Mutations in a minibinder against a 2'-5' RNA ligase family protein

The target was a 2'-5' RNA ligase family protein, possibly a single domain of it, and the binder was an 85-residue helical miniprotein. No experimental measurements were used, so all structures and binding effects here are computational predictions.

Target sequence: MRNLIMVAFAEPVAEGQEFRRTDWPLHITLVRFDVGNDGDTARFAGLAEMPAKQALGTVLAVGGDDRFGRQGSVPVSLVEADPALQALHDSLVQAVEQVSGRVASPHHTRRNFRPHVSHHGDKRLNQGDAVVLGQIALVDMAPDGNHTIRRILELWELRK

Starting binder sequence: MEKSSVFRSKYAKKEDLAELVRIVRRGGGAEEVKRAMRRIAKRRGLTEAEKLEMMIEVFELFVSLGFNGDFEEALEEVKRERAAS

A model of the two together, with the target as the first chain:
Amino acid sequence: MRNLIMVAFAEPVAEGQEFRRTDWPLHITLVRFDVGNDGDTARFAGLAEMPAKQALGTVLAVGGDDRFGRQGSVPVSLVEADPALQALHDSLVQAVEQVSGRVASPHHTRRNFRPHVSHHGDKRLNQGDAVVLGQIALVDMAPDGNHTIRRILELWELRK
Amino acid sequence: MEKSSVFRSKYAKKEDLAELVRIVRRGGGAEEVKRAMRRIAKRRGLTEAEKLEMMIEVFELFVSLGFNGDFEEALEEVKRERAAS
Repeated sequence: MRNLIMVAFAEPVAEGQEFRRTDWPLHITLVRFDVGNDGDTARFAGLAEMPAKQALGTVLAVGGDDRFGRQGSVPVSLVEADPALQALHDSLVQAVEQVSGRVASPHHTRRNFRPHVSHHGDKRLNQGDAVVLGQIALVDMAPDGNHTIRRILELWELRK
Repeated sequence: MEKSSVFRSKYAKKEDLAELVRIVRRGGGAEEVKRAMRRIAKRRGLTEAEKLEMMIEVFELFVSLGFNGDFEEALEEVKRERAAS
């Protein structure tokens, strides 16, 4: 079982980069999911490539604040709805299904997708900010079974 | 300067930024982007000083995104123009 997440980073990252689960760079979660093995991880990455490349360069608007999670415990900045961002999310959910993966929060997918950026202390986005989708990543939530760290497995970047 | 994909401007709107990113995605360089920003500045009624500030904002973003097209040189050129004005 591999615990995976697709994100768009708003802070610069590098392929293979590791970070603590408490120290996420600012990001927009696209889909969190599980797959059975490393082969399915590789198949998913192959399916995600075209949707990721198509979405790179999209310019998103940051909206107001909200609170997510249990009892509103997670402060967030909302990302305004965008057709290209929605299409990316939908294509990635389809790719999870194609590799017989399991979406972690199925009632928050497709038409219920609510893009946002969680705050990390004083590190946050603000209303009126724009975000260019410059780096889209597949992240391992438990590399080598270690749930305290995250590892970037694949990174799709806007032109260098 | 810390690399970032986040943009905030008093001068350019989200739609303007999208137009400029599209130029770079199709292989346009700093001069094509500058021409587009002159059109945007005229359209928005920006003063010369505001136009130069918008150009700096955009070129800083493009450098931080890692775009090719001599954007580092273009950024420094606009900064010199601002200092001389």

The site on the target was a surface of strands and loops, including Phe9 to Pro12, Leu56 to Ala61, Leu125 to Gln135, and Leu158 to Lys160. In the starting model, the binder's N-terminal loop ran along the target's Asp129 to Val132, its first helix lay over Val59, and the end of its third helix and the following loop approached Val132 and Leu158. Each mutant was built on the best design so far, called the parent sequence, and compared with it.

R38E and V78L in the binder, when compared with the parent sequence, produced tighter predicted binding. The positions lay in the second and fourth helices, and neither touched the target steadily before or after. Elsewhere, the binder's Val21 gained packing on the target's Val59 and Val132, and its Arg25 gained a hydrogen bond to the backbone of Gln54, while its Phe7 stopped packing on Ala130. The effect was presumably indirect and could not be assigned to either mutation alone. Both were carried forward in the new parent sequence.

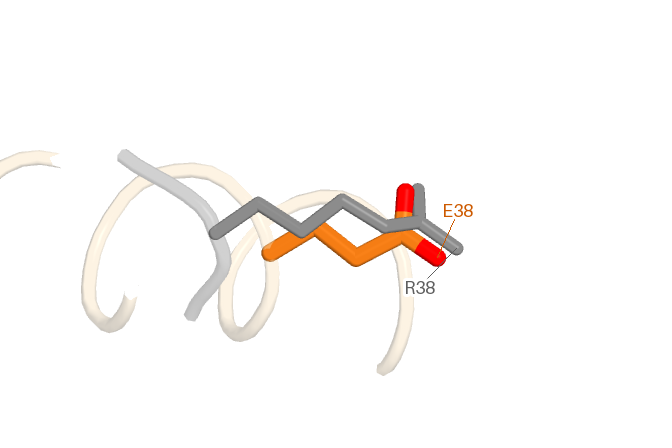
R38E, with no target residue near enough to draw; close-ups show the old side chain in gray, the new one in orange and target residues in blue. Throughout, dashed lines are the polar contacts of just the one model drawn; only those that persist from model to model count as bonds in the text.

According to the prediction, S5V made the binder worse at holding the target. In the N-terminal loop, Ser5 had hydrogen-bonded through its side chain to the backbone of the target's Phe9 and Val132, and through its own backbone to Ala10 and Val132. Valine packed on Ala10 and Pro12 but made none of these bonds, and that modest packing apparently did not repay the loss. The mutation was dropped.

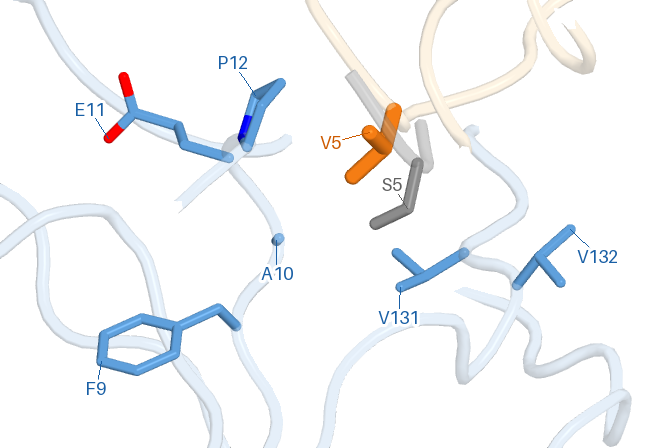
S5V beside the target's Phe9 to Pro12, Val131 and Val132.

The predicted consequence of R8V with F67Q was greatly weakened binding. The binder's Arg8 had formed a salt bridge with the target's Asp129, packed on Gly128 and hydrogen-bonded to the backbone of Gln127, whereas valine merely rested against Asp129. In the loop after the binder's third helix, Phe67 had packed on the target's Leu158 and Arg159, while glutamine only grazed Arg159 and Lys160. Either the lost charge pair or the lost aromatic packing could have mattered, and neither mutation was kept.

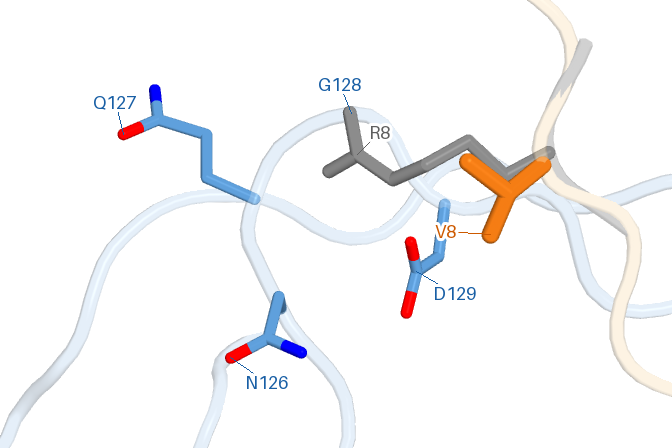
R8V beside the target's Asn126 to Asp129.

From what the model said, R8E with L17M likely diminished binding by a large margin. Glutamate put a negative charge beside the target's Asp129, replacing attraction with probable repulsion. In the binder's first helix, Leu17 had packed on both Val59 and Val132 of the target, but methionine touched only Val59. A new salt bridge from the binder's Lys14 to the target's Asp82 evidently did not compensate, and the pair was discarded.

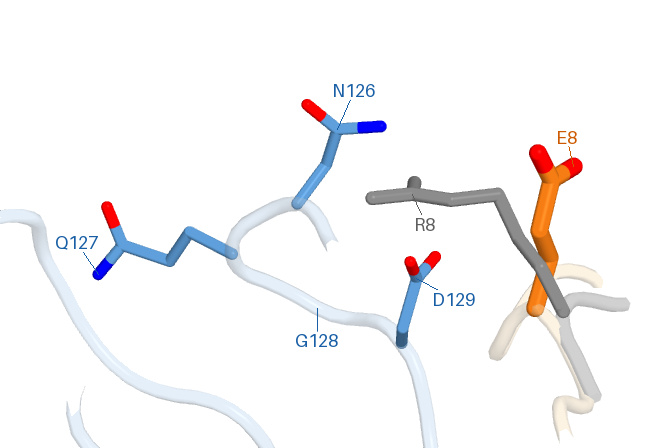
R8E next to the target's Asp129 and the preceding Asn126 to Gly128.

S5I and G66Q, when compared with the parent sequence, produced much looser predicted binding. The model could not place this mutant on the target with confidence, so its contacts could not be interpreted. Isoleucine removed the hydrogen-bonding hydroxyl of the binder's Ser5. Glutamine replaced Gly66, which had only brushed the target's Arg159 but may have allowed a turn that other residues adopt less easily. The cause remained unresolved, and the parent sequence was retained.

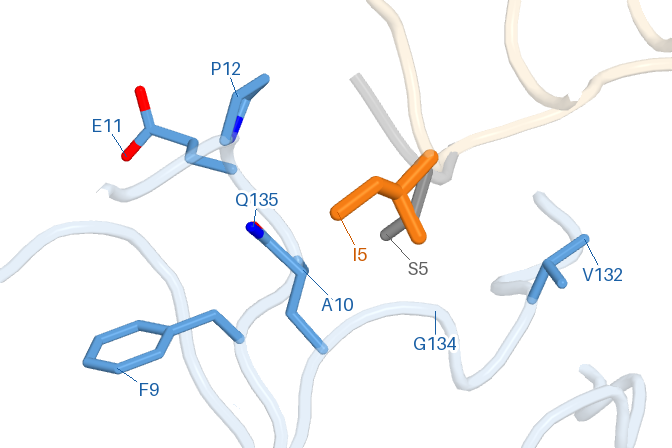
S5I with the target's Phe9 to Pro12, Val132, Gly134 and Gln135.

According to the prediction, R8Q with L17I made the binder far worse at holding the target. Glutamine was polar but uncharged, and it scarcely reached the target's Asp129. Isoleucine, although the same size as leucine, kept the target's Val59 and lost Val132, which suggested that shape mattered at binder position 17. The binder's Val21 also came off both valines, while its Leu61 gained packing on Val132. Both mutations were dropped.

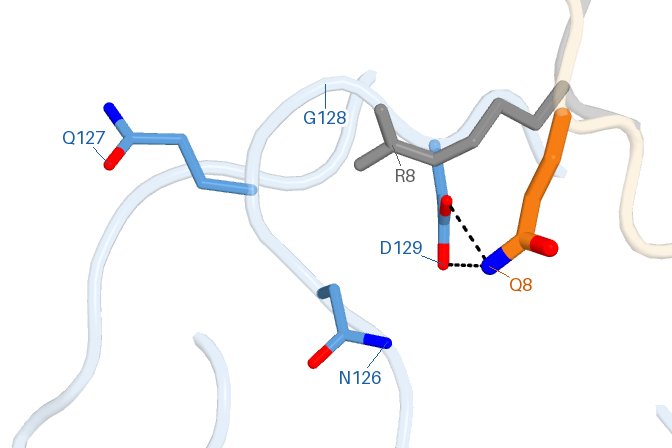
R8Q near the target's Asn126, Gln127, Gly128 and Asp129.

The predicted consequence of L17Y was sharply weakened binding. Like methionine and isoleucine, tyrosine packed on the target's Val59 without reaching Val132, and this time no second mutation clouded the result. The binder's Val6 and Phe7 gained packing on the target's Ala10 and Ala130, but apparently not enough to make up for it. Leucine seemed to fit across the two valines in a way that the larger ring could not, and it stayed.

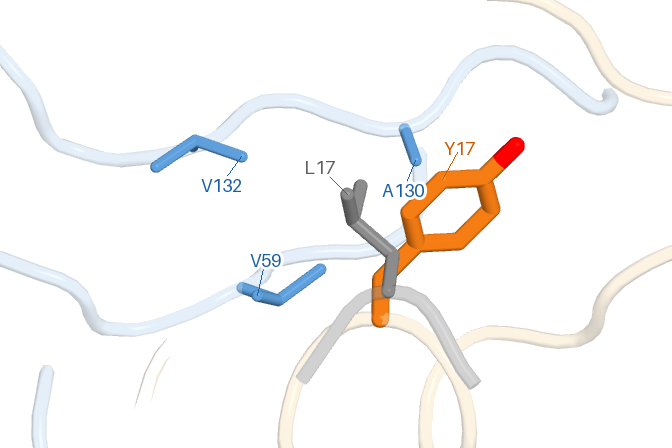
L17Y among the target's Val59, Ala130 and Val132.

From what the model said, V21F with R25N likely diminished binding. Both positions lay in the binder's first helix. Phenylalanine kept the packing of Val21 on the target's Gly57, Val59 and Val132 and added Leu158, but the binder's Leu17 lost Val132. Arg25 had hydrogen-bonded to the backbone of the target's Lys53, Gln54 and Leu56 and packed on Leu158, whereas the shorter asparagine only skimmed the surface. Crowding by the ring and loss of arginine's reach were both plausible causes. Neither mutation was kept.

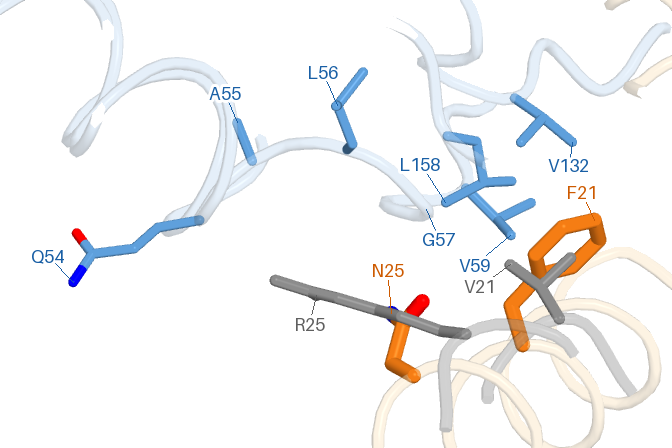
V21F and R25N with the target's Gln54 to Gly57, Val59, Val132 and Leu158.

L61T, when compared with the parent sequence, produced much looser predicted binding. Leu61, in the binder's third helix, had made only glancing contact with the target's Val132, and threonine made no steady contact. The binder's Arg25 also lost its bond to the target's Gln54. These small changes did not explain so large an effect, though a smaller, more polar residue less suited to a helix may have disturbed the binder's own packing. Leucine was retained.

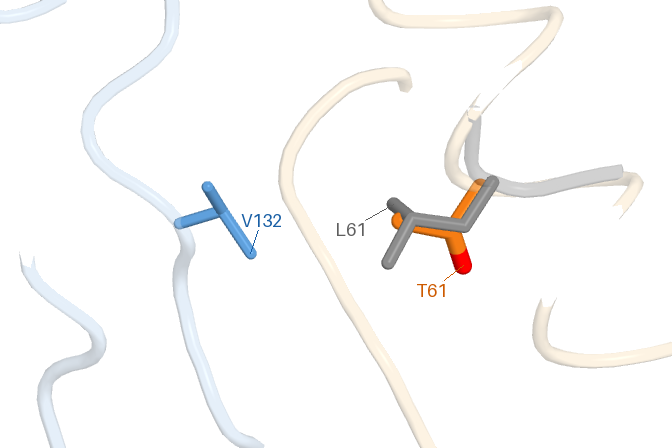
L61T near the target's Val132.

According to the prediction, R8K with G66Y left the binder much worse at holding the target. Lysine preserved the salt bridge to the target's Asp129 but not arginine's contacts with Gln127 and Gly128. Tyrosine packed on the target's Leu158 and Lys160, while the binder's Phe67 lost Leu158, as though one ring had displaced the other. Keeping the positive charge was not sufficient in this pair, although lysine itself may not have been at fault. The mutant was set aside.

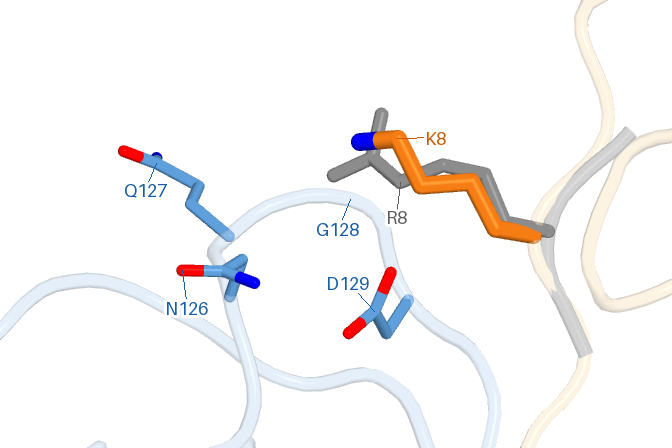
R8K alongside the target's Asn126 to Asp129.

The predicted consequence of S4H with F7L was preserved binding. In the binder's N-terminal loop, Ser4 had lightly touched the target's Ala10 and Pro12, and histidine packed on Pro12. Leucine kept the backbone hydrogen bond that Phe7 had made to the target's Ala130. The aromatic ring therefore seemed dispensable, at least alongside His4. With no clear gain, the parent sequence remained as it was.

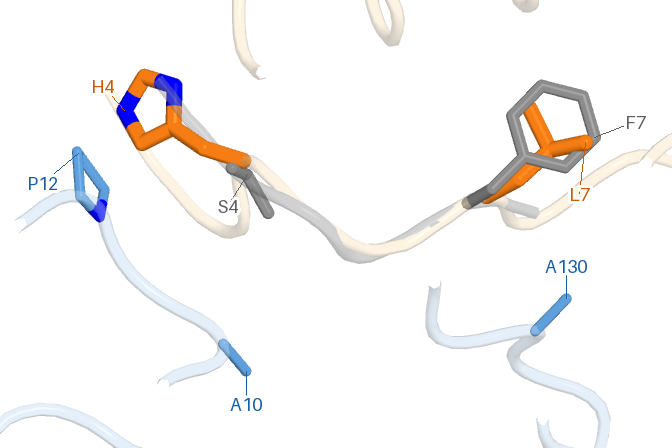
S4H and F7L with the target's Ala10, Pro12 and Ala130.

From what the model said, F67D likely diminished binding severely. The packing of the binder's Phe67 on the target's Leu158 and Arg159 disappeared, and aspartate found no steady partner despite the positive charges of Arg159 and Lys160. The binder's Val24 picked up a contact with Arg159 instead. In line with the earlier glutamine mutant, this patch appeared to favor a broad nonpolar side chain over a polar one. Phenylalanine stayed.

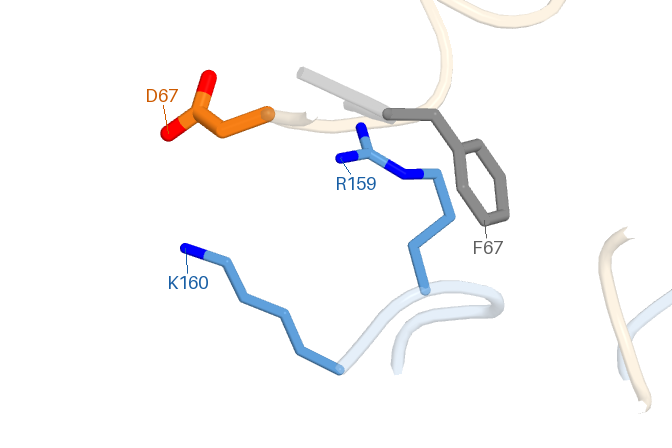
F67D near the target's Arg159 and Lys160, with the old binder laid onto the new pose.

F7N, when compared with the parent sequence, produced looser predicted binding. Asparagine lost the backbone hydrogen bond to the target's Ala130 and hardly touched that residue. The binder's Ser5 also lost its backbone bond to the target's Ala10, and its Val21 and Arg25 lost Val59 and Gln54, respectively. Since leucine had preserved the Ala130 bond, a hydrophobic side chain at position 7 may have helped hold the loop in place. The mutation was not kept.

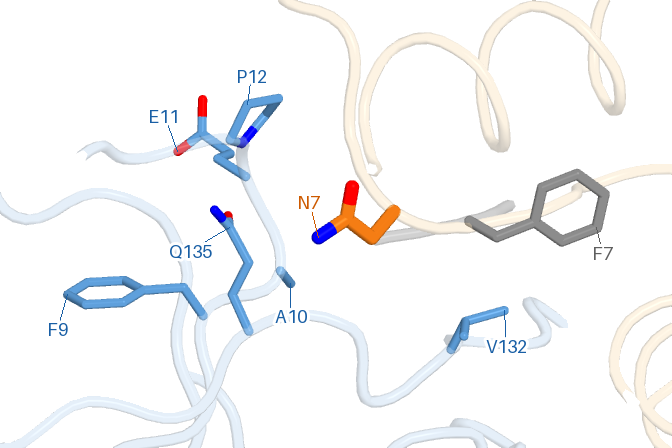
F7N with the target's Phe9 to Pro12, Val132 and Gln135, the old binder laid onto the new pose.

According to the prediction, S5F made the binder far better at holding the target. Phenylalanine gave up serine's side-chain hydrogen bonds but kept the backbone bonds to the target's Ala10 and Val132. It also extended the packing from Ala10 alone to Phe9, Glu11, Pro12, Gly134 and Gln135. Hydrophobicity alone was an unlikely explanation, given the results with valine and, less directly, isoleucine. A flat ring probably covered this surface without disturbing the backbone pairing. S5F joined R38E and V78L in the new parent sequence.

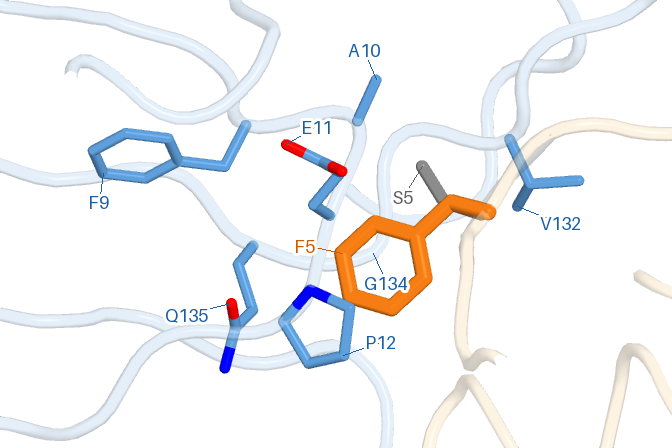
S5F against the target's Phe9 to Pro12, Val132, Gly134 and Gln135.

The predicted consequence of R8M was weakened binding. Methionine, long like arginine but uncharged, packed on the target's Asp129 and could not form the salt bridge. Unlike the earlier mutations at binder position 8, this one came alone, so it gave more direct support to the inference that the charge pair mattered. Arginine was retained.

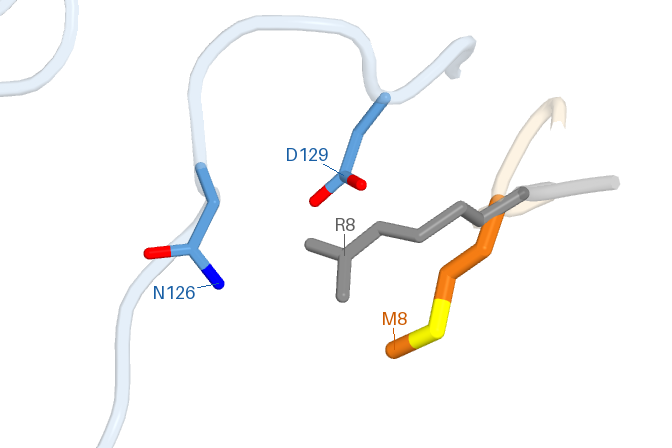
R8M beside the target's Asn126 and Asp129.

From what the model said, K14R likely had no effect on binding. In the binder's first helix, Lys14 had packed on the target's Val59, Leu60 and Ala61 and hydrogen-bonded to the backbone of Val59. Arginine kept the packing on Val59 and Ala61 and added Ala130, but lost Leu60 and the hydrogen bond. The exchange seemed roughly even, and the parent sequence kept lysine.

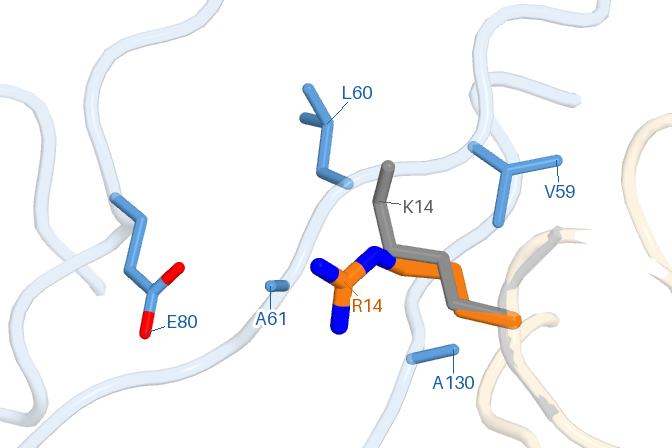
K14R with the target's Val59 to Ala61, Glu80 and Ala130.

R8Y and L17F, when compared with the parent sequence, produced much looser predicted binding. Tyrosine packed on the target's Gly128 in place of the salt bridge to Asp129. Phenylalanine, like every other replacement for the binder's Leu17, touched the target's Val59 but not Val132, and the binder's Ala18 also lost Val59. Both mutations probably contributed, though their shares could not be separated, and both were dropped.

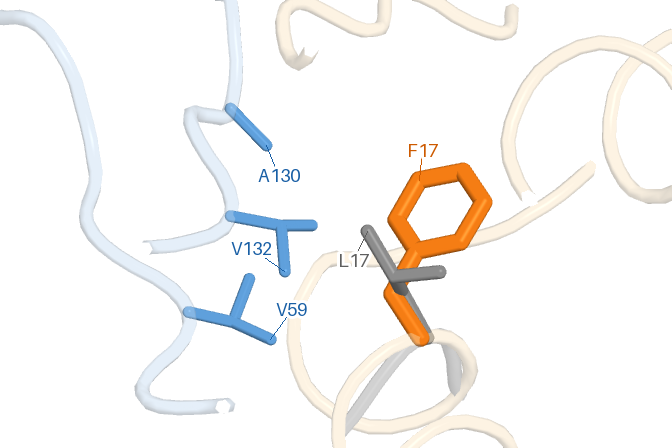
L17F among the target's Val59, Ala130 and Val132.

The best design overall carried S5F, R38E and V78L. It was predicted to bind far better than the starting binder, and its interface was modelled with confidence.

Final binder sequence: MEKSFVFRSKYAKKEDLAELVRIVRRGGGAEEVKRAMERIAKRRGLTEAEKLEMMIEVFELFVSLGFNGDFEEALEELKRERAAS

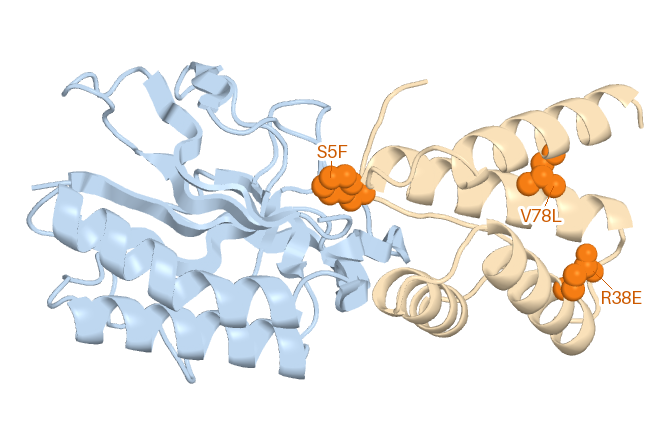
The final complex, with the target in pale blue, the binder in pale orange and the side chains that differ from the start as orange spheres.

Taken together, the predictions favored a binder whose N-terminal loop paired its backbone with the target's Ala10, Ala130 and Val132. Within that loop they favored phenylalanine at position 5, a hydrophobic residue at 7, and arginine at 8 facing the target's Asp129. Along the binder's first helix, they favored Leu17 spanning the target's Val59 and Val132, and accepted either lysine or arginine at 14. Val21 on the same valines and Arg25 reaching the target's backbone around Gln54 were also preferred, though they were only changed together. Farther along the binder, Leu61 and Phe67 were worth keeping, the latter covering the target's Leu158 and Arg159.

The predictions argued against valine at binder position 5, asparagine at 7, loss of the positive charge at 8, aromatic or reshaped side chains at 17, threonine at 61, and polar or acidic residues at 67. Isoleucine at 5 and replacements for Gly66 also looked risky, but they were seen only in combination with other mutations.